# Reshaping an antibody against tubulin-specific chaperone A

The starting design is an antibody Fv set against a largely helical, acidic face of tubulin-specific chaperone A from Endocarpon pusillum. All structures and binding outcomes here are predictions from modeling, not measurements.

Target: MEDLQELYATAKDEFEMAAEETEKKTVYAPEDREAAREALKLLKDTYEKSLKLSSPQIAEEIRGRVSQRIRELDNANTALEESAMEG

Starting design: VH: QVQLVQSGGGVVQPRRSLRLSCAASGFTLSKYYMHWVRQAPGKGLEWVAVIGRAGGNTYYADSVKGRFTVSRDNSKNTLYLQMNSLRAEDTSVYYCARFLRSSQRRFANSGDVNTWGQGTLVTVSS VL: QPVLTQPPSASGSPGQRVTISCSGSSSNIGSAEVNWYQQLPGTAPKLLIYSNDKRPSGVPDRFSGSKSGTSASLAISGLQSEDEAVYYCAAIGNNPSQPEVFGGGTKLTVL

In silico complex, binder last:
């Protein structure tokens, strides 16, 4: 059984590291942004898989708990990528 | 307990090769930037190489670029430095090290924020 | 040649306060955080200060760090004989050929 909460925590941690390195313009920033993208993709793919493999009742519960957090993190990651391209 | 244990040093003739090993325990190696730093006898610290996190990008000091290769084996939680075409000026104690970033320190115990291996002496002489 | 400049030596008597300077540039200390390492004779370096002024667990509060502009400083108050060591400053730089830069080290003697 996959734990979406663990994947979310990982993706959030990776985003925070990437954001800090990007703000500080270190040589590590591009690789950290890649790691954040990969963690977010794993989270999103696992979320979609969980919706498809669950009963409608369980899928609605998953959607209600997790979808907004994922959307917010996805938006934040997109903004970070855009800021890195402009700077 | 976070620990780095090194092996693989020794005395070697010029133009020969050595491979250094650095076994990590207490943390997952591939989640961190891992560094090699050397110290020639009686001298200061000189940064040598870094390997990135999951993506594994590598960077090298100009003095070793093209001759040294940093790598890791995540299944053994072990960092490596392959040193080719060795020269007398490569004689140093070699340290592997984990240098935490500010964001990583927020989520790790502050007592475990940096770890150096015990050092491995490499002597290049004819 | 070390990128960060430190005095080669410093000294003080037990109980006194000593400061060790570290001078860099806008491409390292000016834009990045500074760490300090203590190296006792015959041993590996040990982290003493990170993020300019923070102490790892187990480092006494008589060690303190600061940063201003392109310079950093390590202060040791209540000097003890066990503080006799070489001290290195370090910072992240923005050069892929040297993303981690070190000072040349300061040998502290306790009189």

Numbering is sequential along each chain, and binder residues carry VH or VL. CDR-H3 lies along the target's D13, M17, E20 and E21, while CDR-H2 meets its E31. VH Y33, VH R101 and VL E100 surround target Y28, and CDR-L3 covers the neighboring loop. Each round modifies the parent, the best design so far.

## Round 1: VH Y59→N / VL S31→D

Problem: VH Y59 grazes target V27, and VL S31 grazes target K24. What do these polar swaps do?

Solution: They are predicted to weaken binding. Neither new residue holds a contact, and VH G55 and G56 lose their backbone hydrogen bonds to target E31. Asparagine may suit the nonpolar valine poorly.

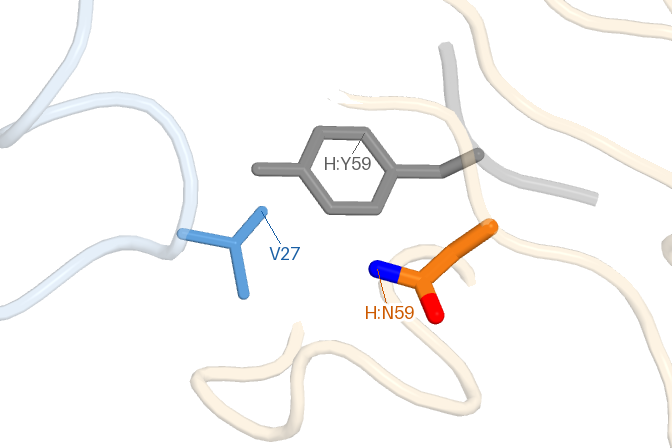
VH Y59→N near target V27, with the old side chain gray, the new orange and target residues blue. In every panel, a dashed line is a polar contact in that particular model; only those that persist from model to model count as bonds in the text.

## Round 2: VH S102→A / VH F107→R / VL E100→H

Problem: VH S102 and VL E100 hydrogen-bond to target E20 and Y28, respectively, and VH F107 rests on target D13. How does replacing them fare?

Solution: The calculation disfavors it. Both hydrogen bonds vanish, a likely cost, and the arginine packs on target D13 without forming a salt bridge.

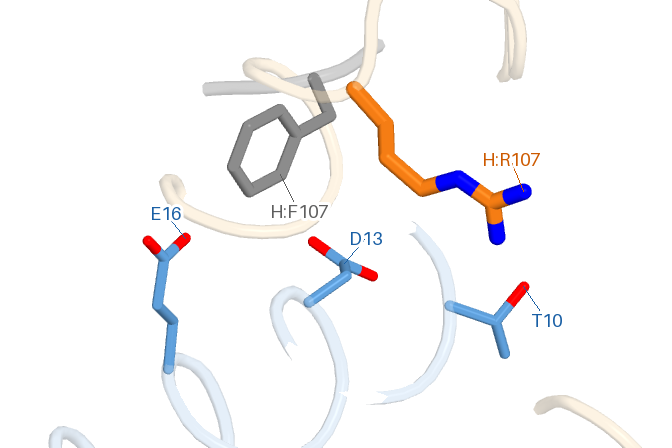
VH F107→R with target T10, D13 and E16.

## Round 3: VH Y33→H / VH F107→L / VL E33→Y

Problem: VH Y33 packs on and hydrogen-bonds to target Y28 and D32, and VH F107 touches target D13. VL E33 pairs with target K24 but sits near the like-charged E20. What changes?

Solution: The set is predicted to be neutral. Histidine keeps only the packing on target Y28, leucine loses contact, and tyrosine packs on target K24. Relieved repulsion and a new hydrogen bond from VH N57 to target E31 may offset the losses.

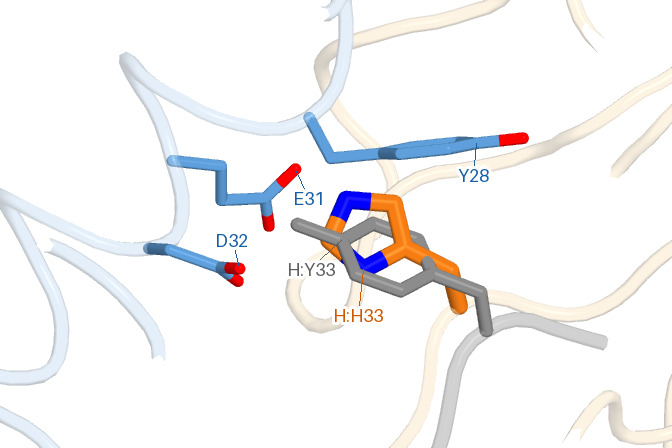
VH Y33→H with target Y28, E31 and D32.

## Round 4: VH R101→H / VL P96→R

Problem: VH R101 packs on target E21 and Y28, salt-bridging the former, while VL P96 rests on target V27. What follows from these swaps?

Solution: Predicted affinity falls. The new arginine still meets target V27, but histidine keeps only target Y28. Losing both kinds of contact with the glutamate may contribute.

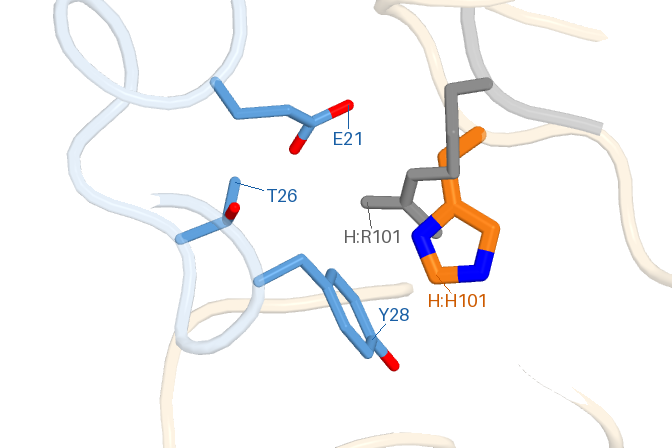
VH R101→H with target E21, T26 and Y28.

## Round 5: VH Y59→D / VH S103→P

Problem: VH Y59 brushes target V27. VH S103 packs on target M17 and hydrogen-bonds to target E20 through side chain and backbone. How do aspartate and proline compare?

Solution: They are predicted to be deleterious, and no reliable binding pose emerges. Proline cannot donate a backbone hydrogen bond and aspartate adds acid to an acidic interface, so either could be responsible.

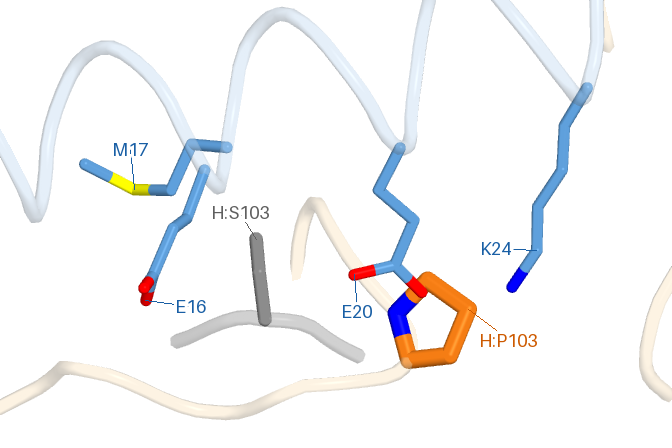
VH S103→P, overlaid on the parent's pose, with target E16, M17, E20 and K24.

## Round 6: VH R53→T / VH F107→N

Problem: VH R53 salt-bridges target E14 and D32 and also contacts M17 and E31 there. VH F107 lies on target D13. What do smaller polar residues do?

Solution: Predicted binding weakens, and the antibody's placement becomes uncertain. Threonine plausibly lacks the charge and reach to link the two acids.

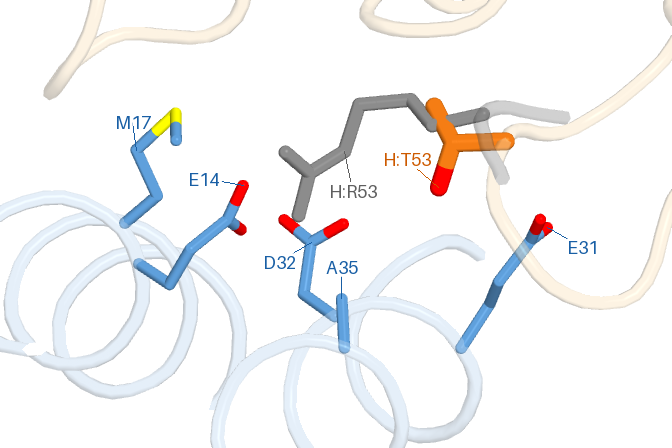
VH R53→T, overlaid on the parent's pose, with target E14, M17, E31, D32 and A35.

## Round 7: VH G52→V / VH Y59→F

Problem: VH G52 and Y59 only skim target E31 and V27, respectively. What is the effect of more hydrophobic residues?

Solution: Predicted affinity holds about level. Valine packs on target Y28 and E31, and phenylalanine on target V27. However, VH Y33 and R53 each lose a hydrogen bond, perhaps canceling the gain.

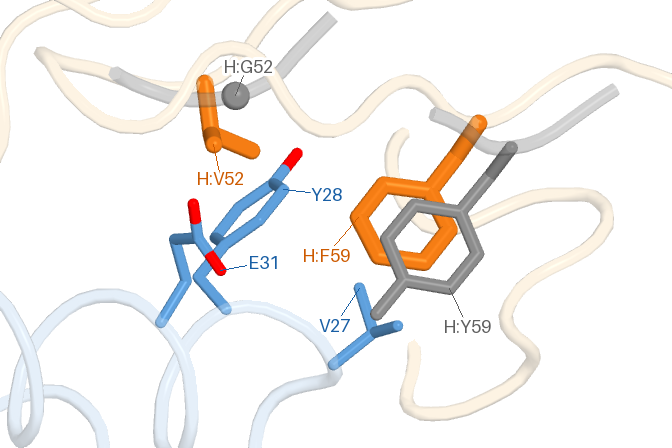
VH G52→V / VH Y59→F with target V27, Y28 and E31.

## Round 8: VH G52→E / VH R106→H

Problem: VH G52 lies at the edge of target E31, and VH R106 grazes target E16. How does shifting their charge play out?

Solution: The pair is disfavored by the calculation, which finds no dependable pose. Adding an acid and removing a positive charge probably both suit this surface poorly.

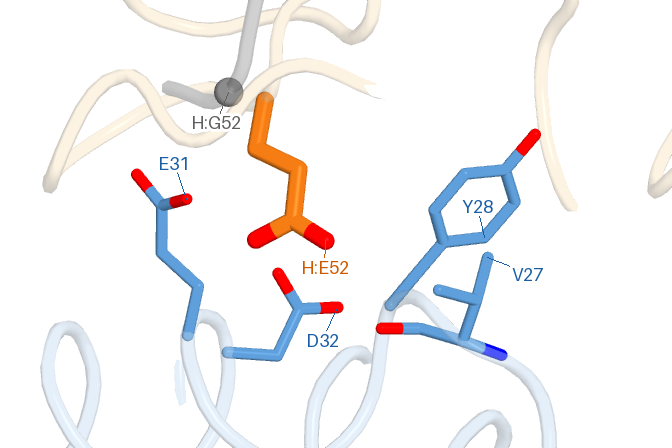
VH G52→E with target V27, Y28, E31 and D32.

## Round 9: VH H35→I / VH G52→R

Problem: VH H35 lightly touches target Y28, as VH G52 does target E31. What do isoleucine and arginine bring?

Solution: Predicted affinity drops, with no convincing pose. Arginine may be too bulky here despite its complementary charge, though the isoleucine could also be responsible.

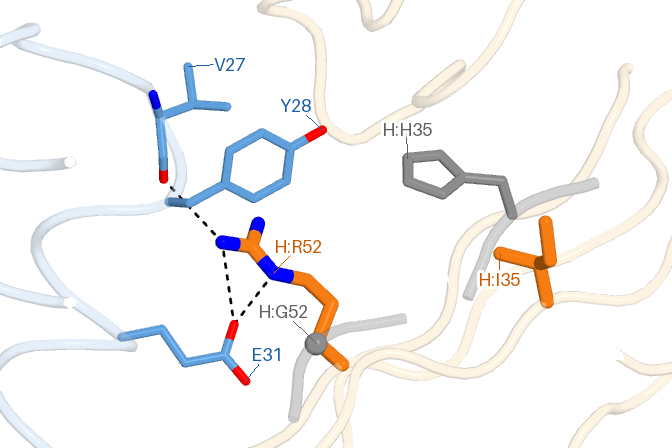
VH H35→I / VH G52→R with target V27, Y28 and E31.

## Round 10: VH R101→D / VH F107→S

Problem: VH R101 spans target E21 and Y28, and VH F107 covers target D13. How do short replacements fare?

Solution: They are predicted to weaken binding and leave the pose unresolved. Aspartate would likely repel target E21, and both swaps remove packing surface.

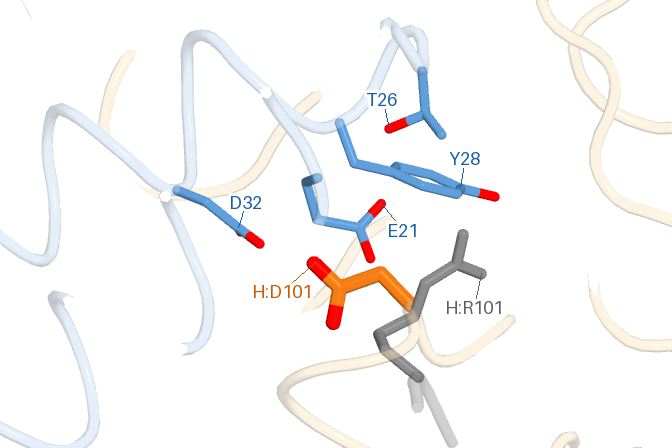
VH R101→D with target E21, T26, Y28 and D32.

## Round 11: VH R101→L / VH F107→R

Problem: VH R101 salt-bridges target E21 and packs on target Y28, while VH F107 meets target D13. What happens when the charge moves along the loop?

Solution: Predicted affinity rises, and this becomes the parent. Leucine packs on both target E21 and Y28, unlike the earlier histidine. VH R107 and R106 salt-bridge target D13 and E20, respectively. VH F107→R made no such bridge in round 2, so its value probably depends on context.

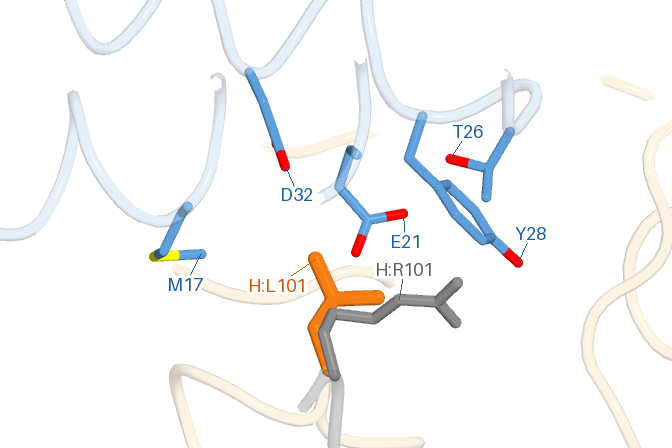
VH R101→L with target M17, E21, T26, Y28 and D32.

## Round 12: VH G52→S / VL S31→N

Problem: VH G52 and VL S31 make glancing contact with target E31 and K24, respectively. What do these modest swaps do?

Solution: They are predicted to weaken binding sharply. Serine packs on and hydrogen-bonds to target E31, while VH G56 loses its backbone bond there. Asparagine still only grazes target K24. These contacts do not explain so large a drop.

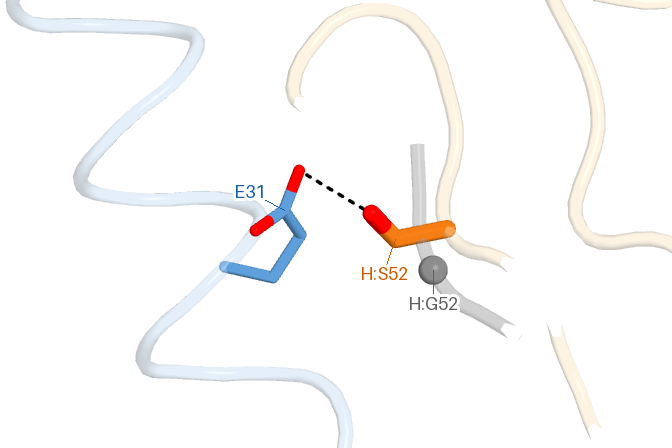
VH G52→S with target E31.

## Round 13: VH S103→A / VL N94→T

Problem: VH S103 now just packs on target M17, and VL N94 skims target K25 and V27. Do alanine and threonine alter anything?

Solution: The calculation is essentially indifferent, so the parent stays. Alanine keeps the packing and threonine's contacts remain faint, suggesting the serine hydroxyl is dispensable here.

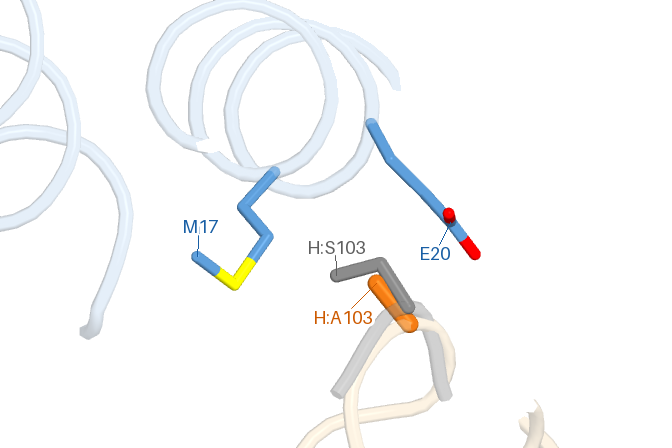
VH S103→A with target M17 and E20.

## Round 14: VH G55→H / VL I92→E / VL G93→D

Problem: VH G55 bonds to target E31 through its backbone, VL I92 packs on target T26 and Y28, and VL G93 has no lasting contact. How does this polar trio compare?

Solution: It is predicted to be beneficial and is carried forward. Histidine retains the backbone bond, packs on target E31 and E34, and hydrogen-bonds to target E38. Glutamate still packs on target Y28 and salt-bridges target K24, while aspartate brushes target T26. Together these gains probably outweigh the new glutamate's proximity to target E21.

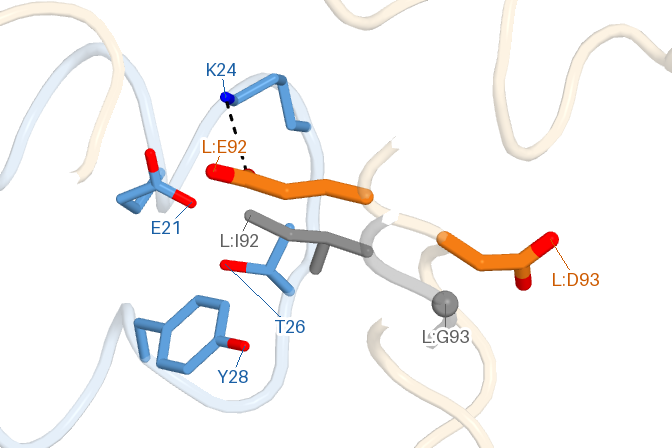
VL I92→E / VL G93→D with target E21, K24, T26 and Y28.

## Round 15: VL S31→R / VL N94→T

Problem: VL S31 grazes target K24, and VL N94 now packs on target K25. What do arginine and threonine do?

Solution: They are predicted to strengthen binding, and both are kept. Threonine maintains its predecessor's contact, and arginine packs on target K24 despite lying near the like-charged K25. Its reach may help, since the shorter aspartate and asparagine never packed there, but neither swap is tested alone.

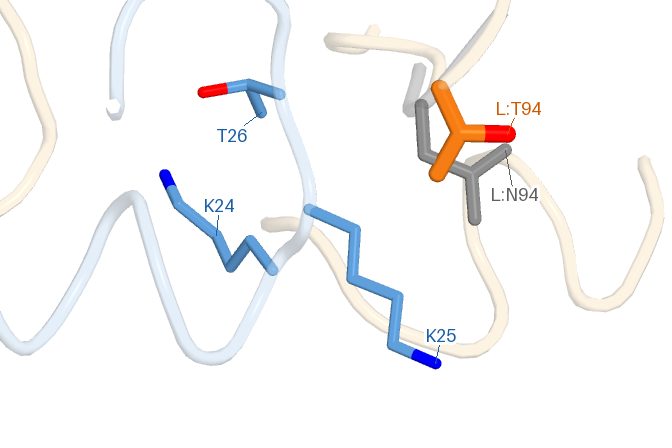
VL N94→T with target K24, K25 and T26.

## What the predictions favor

The best design comes from round 15, with a confidently modeled interface and predicted binding far stronger than at the start. It carries VH G55→H / R101→L / F107→R and VL S31→R / I92→E / G93→D / N94→T.

Final design: VH: QVQLVQSGGGVVQPRRSLRLSCAASGFTLSKYYMHWVRQAPGKGLEWVAVIGRAHGNTYYADSVKGRFTVSRDNSKNTLYLQMNSLRAEDTSVYYCARFLLSSQRRRANSGDVNTWGQGTLVTVSS VL: QPVLTQPPSASGSPGQRVTISCSGSSSNIGRAEVNWYQQLPGTAPKLLIYSNDKRPSGVPDRFSGSKSGTSASLAISGLQSEDEAVYYCAAEDTNPSQPEVFGGGTKLTVL

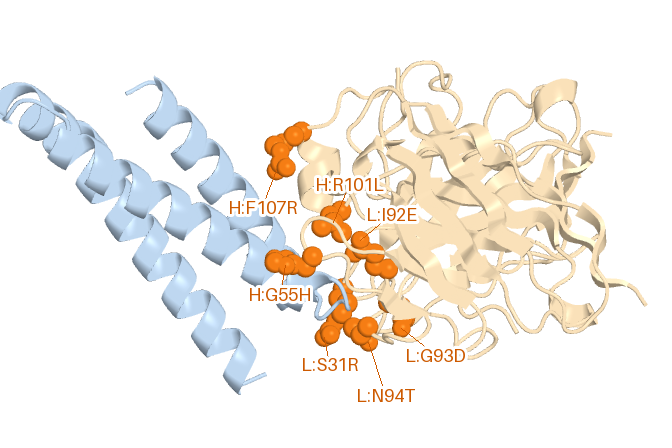
The final complex, with the target pale blue, the binder pale orange and changed side chains as orange spheres.

Because swaps come in groups, individual preferences are inferences. The predictions favor arginines at VH 53, 106 and 107, facing the target's acidic E14, D32, E20 and D13, although VH R107 only packs in the final model. Target Y28 suits packing from VH L101 and hydrogen bonds from VH Y33 and VL E100. CDR-H2 backbone bonds hold target E31, with VH H55 extending to target E38. Around target K24 and K25, the favored set is glutamate at VL 92, arginine at VL 31 and threonine at VL 94.

Keep an aromatic at VH 59, a hydrogen-bonding side chain at VH 102 and glycine at VH 52, where valine is tolerated at best. Avoid polar or charged replacements at VH 52, acids at VH 59 or 101, proline at VH 103 and shortening VH R53.